Variants of a nanobody designed against a small CPxCG-related zinc finger protein

The target was the small CPxCG-related zinc finger protein from Halobacteria.

Target sequence: MVERTYRCSNCLDNTVSRGFDVSHLSVTCGDCGEFARFVNDDVFEQYRAFEEAPPDHLEWDRLDRAEKFMISDQVVREGRSIEDFEITEA

Starting nanobody (VHH), numbered sequentially along the chain: EVQLVESGGGLVQPGGSLRLSCAASGFTISSYSMSWVRQAPGKGLEWIGRISTEGVILYNPSLQSLVTISRDNSKNTLYLQMNSLRAEDTATYYCARDTPKGNWFDYWGQGTTVTVSS

Backbone model:
Amino acid sequence: MVERTYRCSNCLDNTVSRGFDVSHLSVTCGDCGEFARFVNDDVFEQYRAFEEAPPDHLEWDRLDRAEKFMISDQVVREGRSIEDFEITEA
Amino acid sequence: EVQLVESGGGLVQPGGSLRLSCAASGFTISSYSMSWVRQAPGKGLEWIGRISTEGVILYNPSLQSLVTISRDNSKNTLYLQMNSLRAEDTATYYCARDTPKGNWFDYWGQGTTVTVSS
């Protein structure tokens, strides 16, 4: 059984462990009380890496946290290049 | 009460275009991040794109050449323009309101069905 850690995307503090490997799961967080997406720790670590060294071609600070996790998920779990993403104006 | 109503679906030939609408009531659409998602028969949800309160749009890169998200704040309506449609784009399309933090999609529409068929 391979154990994976999942982190609350709302508070970033609480984690849960599961014996399966998926990008995320949805549970009520015991710490912040929100029904929240818990992202796989590999997705969280990619998010942290981008927070410390944002992609040059994106205005990273204009994205909300959910968008940052979505990008991070596709980069680390789907193998998508960060260069494939762009922001547009409405 | 919060409501989201999608419309504009239907049958379209391959290579065609279609514009979907999402009429919001009970809240101001520009005060929330909004998303388009779709679900093909027998498949999971696929995220299409998201527009933030600031008007910043992030697309799924697999779809970004085919779709355009816009909103009309005076009509409290979100739009999805789709071009060069293919059979694999057959799905039910939903608009959704997001929370500011990590609770995606606290309210959903009923969906509008798009069928792409030769």

All structures and changes in binding described here were predicted by computation, and none was checked by experiment.

Step 1 made the edit N103->L in the binder's CDR3, which was computed to be about neutral. N103 had only grazed target E34 and F35, and the leucine found no lasting partner. Elsewhere, binder Q64 gained a contact with target E86, while binder K101 lost one with target N10. In this setting position 103 seemed to contribute little, and the starting design was kept.

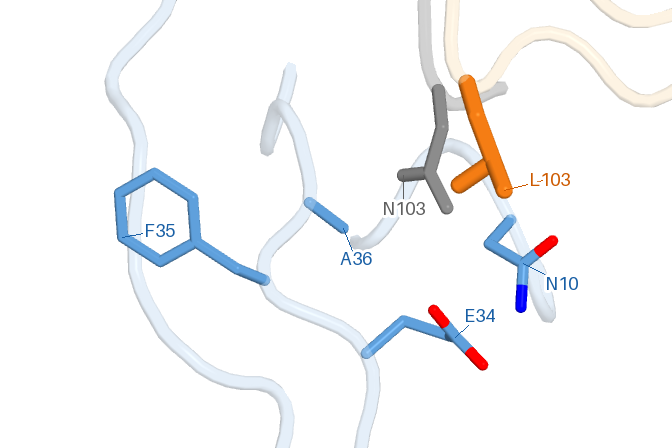
N103->L is shown with target N10, E34, F35 and A36, with the old side chain in gray, the new one in orange and target residues in blue. In every panel, a dashed line is a polar contact in that particular model; the text counts only contacts that most of the models share.

Step 2, S52->D in CDR2, gave a far poorer predicted binder than the starting design and was set aside. S52 had lain just within reach of target E67, and the variant could not be placed reliably on the target. Repulsion between the new carboxylate and that glutamate was a likely cause.

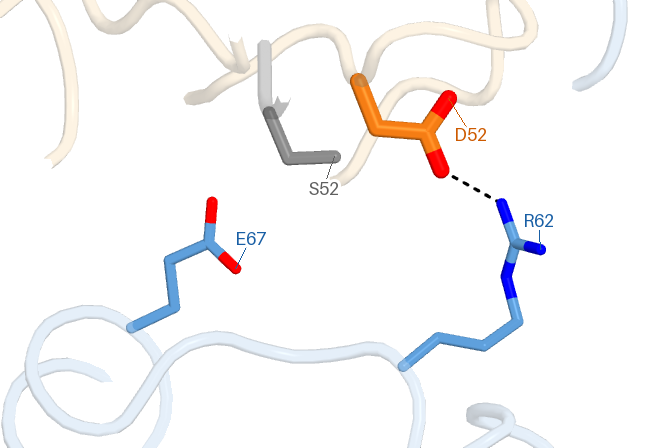
S52->D is shown with target R62 and E67.

Step 3 tried S52->Y at the same position, and this was computed to be strongly unfavorable. The light contact with target E67 gave way to a complex with no well-defined arrangement. Tyrosine is uncharged, so the difficulty was more probably a ring too large for the space around the serine. S52 was retained.

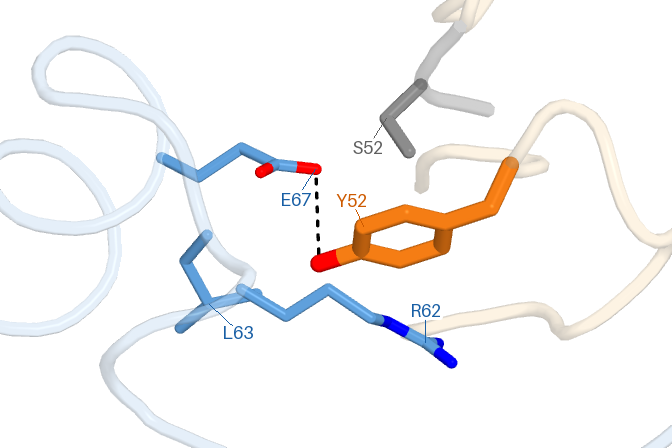
S52->Y is shown with target R62, L63 and E67.

In step 4, the CDR2 edit R50->Y produced a much poorer predicted binder and was dropped. R50 had formed salt bridges with target D64 and E67 while lying against the latter. The variant had no dependable binding geometry, plausibly because tyrosine could offer this acidic patch no positive charge.

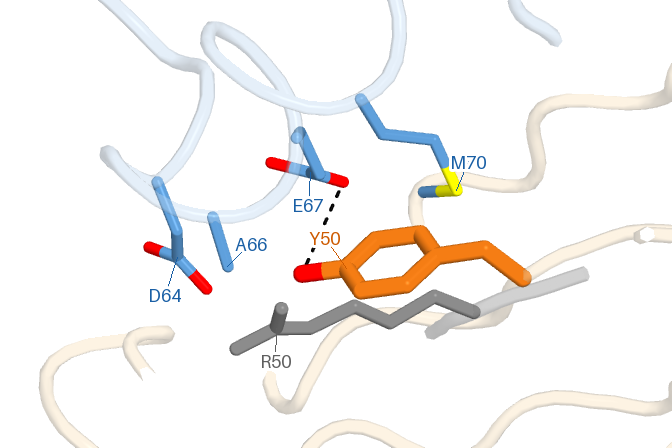
R50->Y is shown with target D64, A66, E67 and M70.

Step 5 introduced L58->K in CDR2, which was computed to be highly unfavorable. L58 had rested against the helical target residues E67 and I71, whereas the lysine variant's placement was uncertain. Although lysine might have paired with the glutamate, the result suggested that nonpolar contact with target I71 mattered more. The leucine stayed.

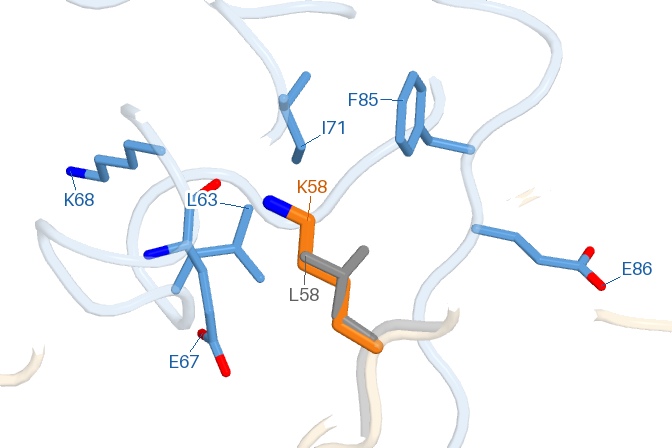
L58->K is shown with target E67, I71 and F85, with the variant superimposed on the earlier design's pose.

Step 6, I57->T in CDR2, yielded a poorer predicted binder and was not kept. I57 had made a main-chain hydrogen bond to the backbone of target T88 and had leaned on target A90. No trustworthy complex emerged for the variant. Threonine can make the same backbone bond, so the loss probably came from its smaller, more polar side chain.

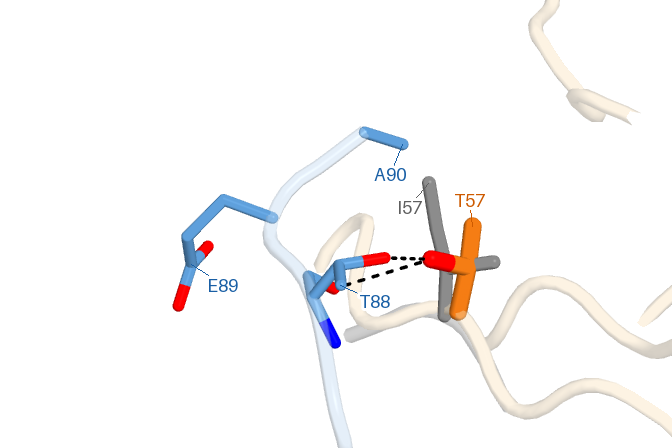
I57->T is shown with target T88, E89 and A90.

Step 7 placed G102->W in CDR3 and left predicted binding essentially unchanged. The glycine had only brushed target S9, N10, A36 and R37. The tryptophan lay against target H24, V39, A66, F69, M70 and D73 and made a backbone hydrogen bond with target R37, while binder L58 gained contact with target M70. However, binder S33 lost its hydrogen bond to target D64, and binder K101 and W104 parted from target N10 and R37, respectively. The gains and losses may have cancelled, and the edit was not carried forward.

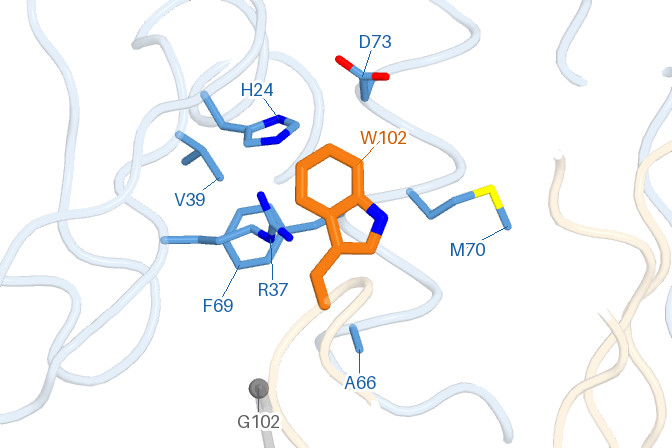
G102->W is shown with target H24, R37, V39, A66, F69, M70 and D73, with the old binder superimposed on the new pose.

In step 8, V56->S in CDR2 was computed to be unfavorable. V56 had touched target R62 and I87, and the serine variant did not settle into a clear position on the target. Serine is smaller and lacks valine's branch at the beta carbon, so it may have filled the space beside target I87 too loosely. The edit was discarded.

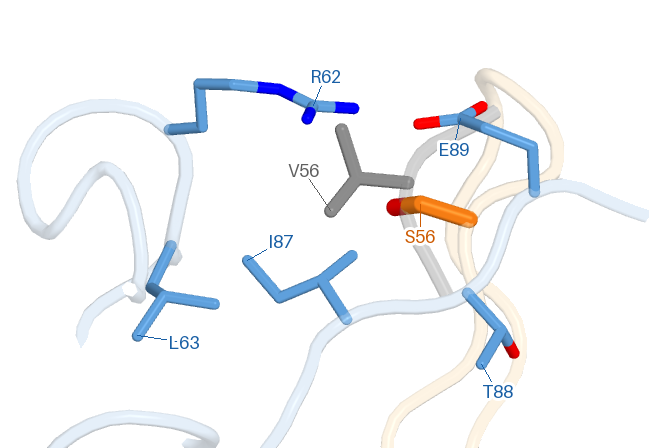
V56->S is shown with target R62, L63, I87, T88 and E89.

Step 9 made W104->K in CDR3, and the result was a far poorer predicted binder. The tryptophan had lain against target R37 and A66, and no reliable contacts could be assigned to the lysine. A long, positively charged side chain was probably ill suited to a site beside that arginine. The starting design remained the best design so far.

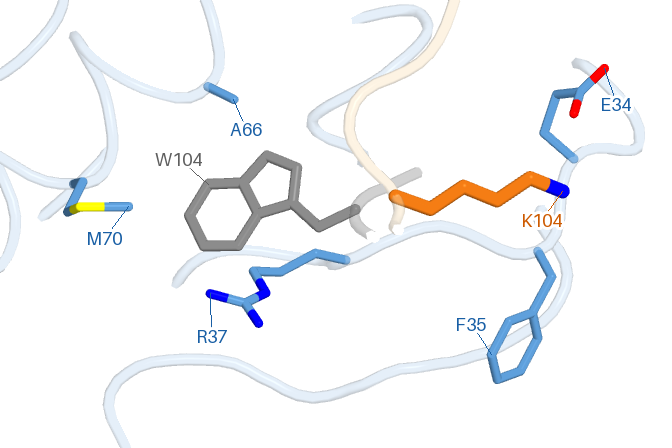
W104->K is shown with target F35, R37, A66 and M70, with the variant superimposed on the earlier design's pose.

Step 10 made W104->A at the same position, and this was computed to be strongly favorable. In place of tryptophan's contacts with target R37 and A66, the alanine sat against the target strand residues F35 and A36. Binder D98 gained a salt bridge with target R37, and binder Q64 met target E86. There were apparent costs: binder R50 came close to the like charge of target R37, and binder S33, V56 and K101 lost their respective contacts with target D64, R62 and N10. Removing the bulky ring without adding a charge may have let CDR3 fit more closely along the strand. This variant became the best design so far.

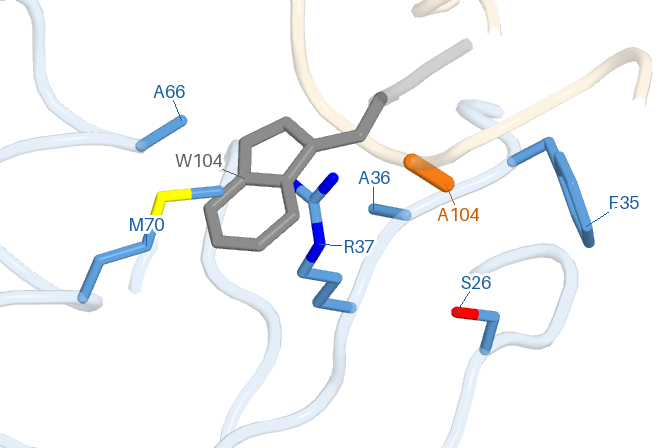
W104->A is shown with target F35, A36, R37 and A66.

Step 11 added L58->N in CDR2 to that design and gave a much poorer predicted binder. Leucine had still been in contact with target E67 and I71, but with asparagine the complex was poorly defined. Both a charged and a neutral polar replacement had now fared badly, which pointed to a need for a hydrophobic side chain here. L58 was kept.

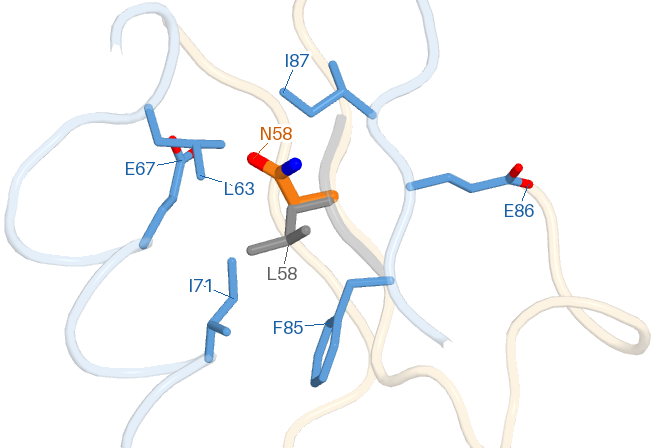
L58->N is shown with target E67, I71, F85 and I87, with the variant superimposed on the earlier design's pose.

Step 12, N103->D in CDR3, was computed to be unfavorable and was not adopted. With A104 in place, N103 was far more engaged than in step 1: it hydrogen-bonded to target N10 and E34, lay against both and against target A36, and made backbone hydrogen bonds with target R37. Aspartate kept the backbone bonds and still touched target N10 and A36, but lost the hydrogen bond to N10 and its contacts with E34. Exchanging an amide donor for a negative charge near that glutamate was the likely reason. The earlier tolerance of leucine probably reflected how little this position did while W104 was present.

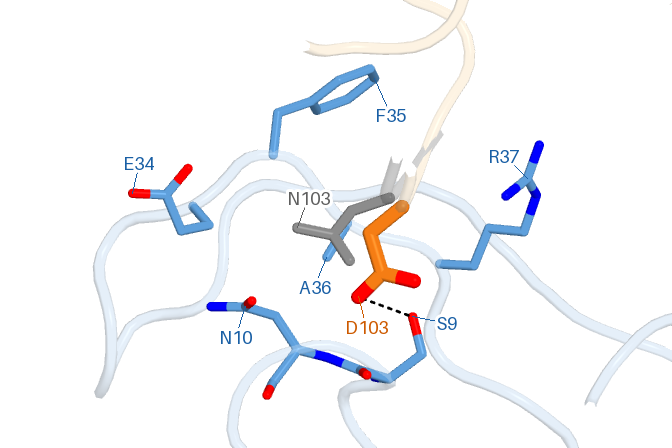
N103->D is shown with target N10, E34, A36 and R37.

In step 13, R50->K in CDR2 gave a far poorer predicted binder than the best design so far. R50 had bridged to target D64 and E67 and rested on target E67 and M70, despite the nearby charge of target R37. The lysine variant could not be positioned with confidence. Taken with the tyrosine result, this suggested that the site needed arginine's reach and broad guanidinium group as well as its charge. R50 stayed.

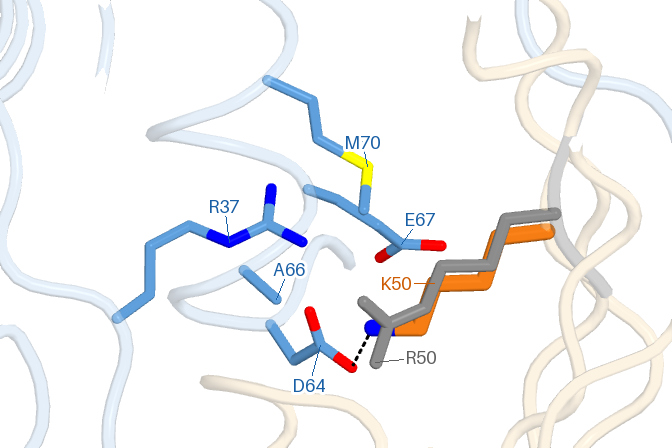
R50->K is shown with target R37, D64, E67 and M70.

Step 14 introduced V56->T in CDR2, which was computed to be favorable. Threonine touched target I87 as valine had. Binder I57 gained a further backbone hydrogen bond with target T88, and binder R50 was no longer close to target R37. Unlike serine, threonine retains valine's branched shape, so it may have preserved the fit while its hydroxyl suited the edge of the interface. The design carrying A104 and T56 became the best design so far.

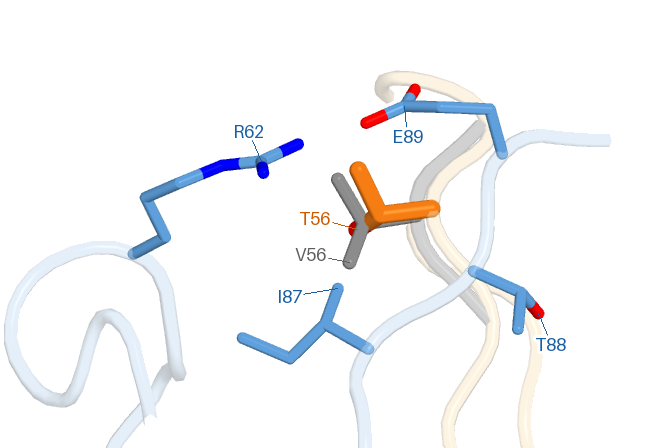
V56->T is shown with target R62, I87, T88 and E89.

Step 15, S52->N in CDR2, made no appreciable difference to predicted binding and was not retained. Asparagine turned serine's faint contact with target E67 into a hydrogen bond, but binder I57 lost its newly gained bond with target T88, perhaps an even trade. Set beside aspartate and tyrosine, the result suggested that the position accepted uncharged polar residues of modest size.

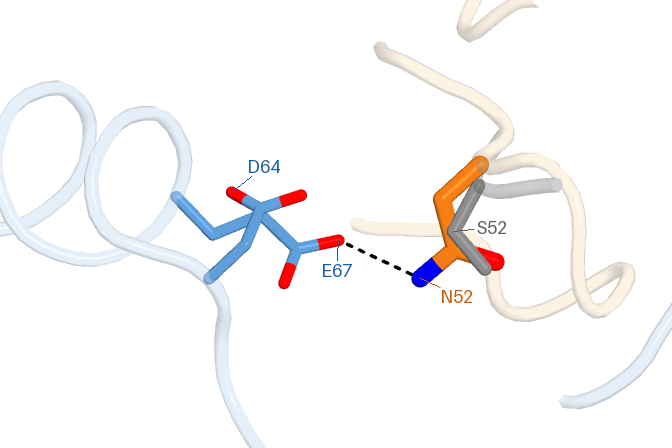
S52->N is shown with target D64 and E67.

In step 16, G55->S in CDR2 produced a better predicted binder and was kept. Serine preserved glycine's main-chain hydrogen bond with the backbone of target A90. In the framework, binder S62 recovered a hydrogen bond to target R80 that the starting design had also made. The contacts at position 55 itself were unchanged and did not explain the gain.

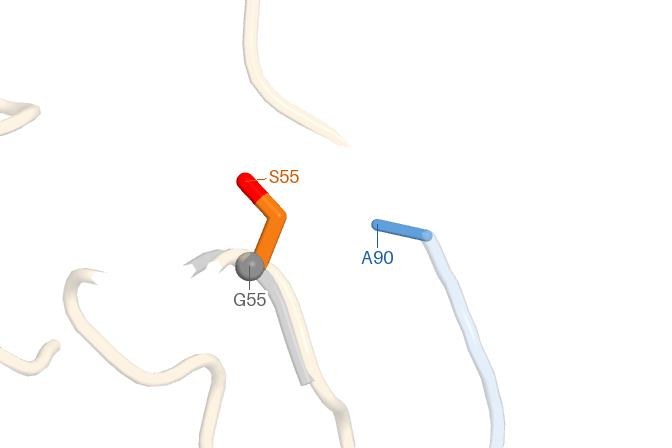
G55->S is shown with target A90.

The best design overall carried G55->S + V56->T + W104->A. It was a far better predicted binder than the start, and its interface was modelled with confidence.

Final sequence: EVQLVESGGGLVQPGGSLRLSCAASGFTISSYSMSWVRQAPGKGLEWIGRISTESTILYNPSLQSLVTISRDNSKNTLYLQMNSLRAEDTATYYCARDTPKGNAFDYWGQGTTVTVSS

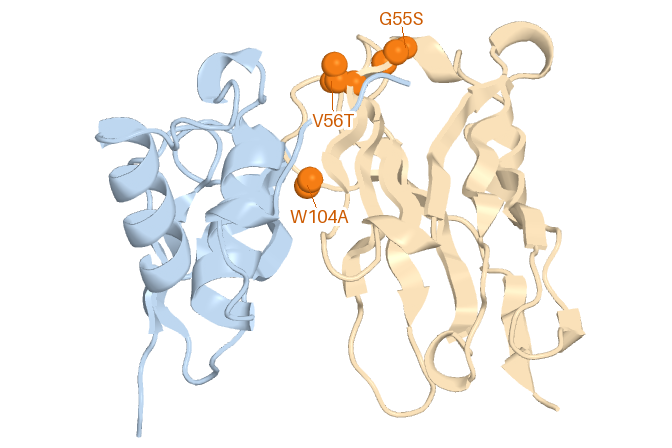
The whole final complex is shown with the target in pale blue, the binder in pale orange and the side chains that differ from the start as orange spheres.

Taken together, the predictions favored a binder that met the target's helical surface with both charge and nonpolar contact. Arginine at binder position 50 paired with target D64 and E67, and neither lysine nor tyrosine could replace it. Leucine at 58 covered target E67 and I71, where lysine and asparagine were strongly disfavored. Binder position 52 suited serine or asparagine, but not an acid or a large ring. Framework residues, which were not varied, extended the modelled interface: W47 against target M70 and Q74, P61 against target D84 and F85, and S62 bonded to target R80.

Along the target's C-terminal stretch, the predictions favored backbone pairing from binder positions 55 and 57 to target A90 and T88. Serine was preferred to glycine at 55, and isoleucine to threonine at 57. Between them, position 56 did best with a beta-branched side chain against target I87, threonine ranking above valine and serine below it.

In CDR3, the predictions favored alanine at 104 against target F35 and A36, with neither the bulk of tryptophan nor the charge of lysine. Beside it, asparagine at 103 hydrogen-bonded to target N10 and was preferred to aspartate. In the final model, binder G102 and N103 made backbone hydrogen bonds with target R37, while binder D98 and K101 formed salt bridges with target R37 and E34, respectively. Added bulk at 102, tried only alongside W104, brought no predicted benefit. What this part of the target appeared to favor was a close-fitting loop with complementary charges and a small side chain at 104.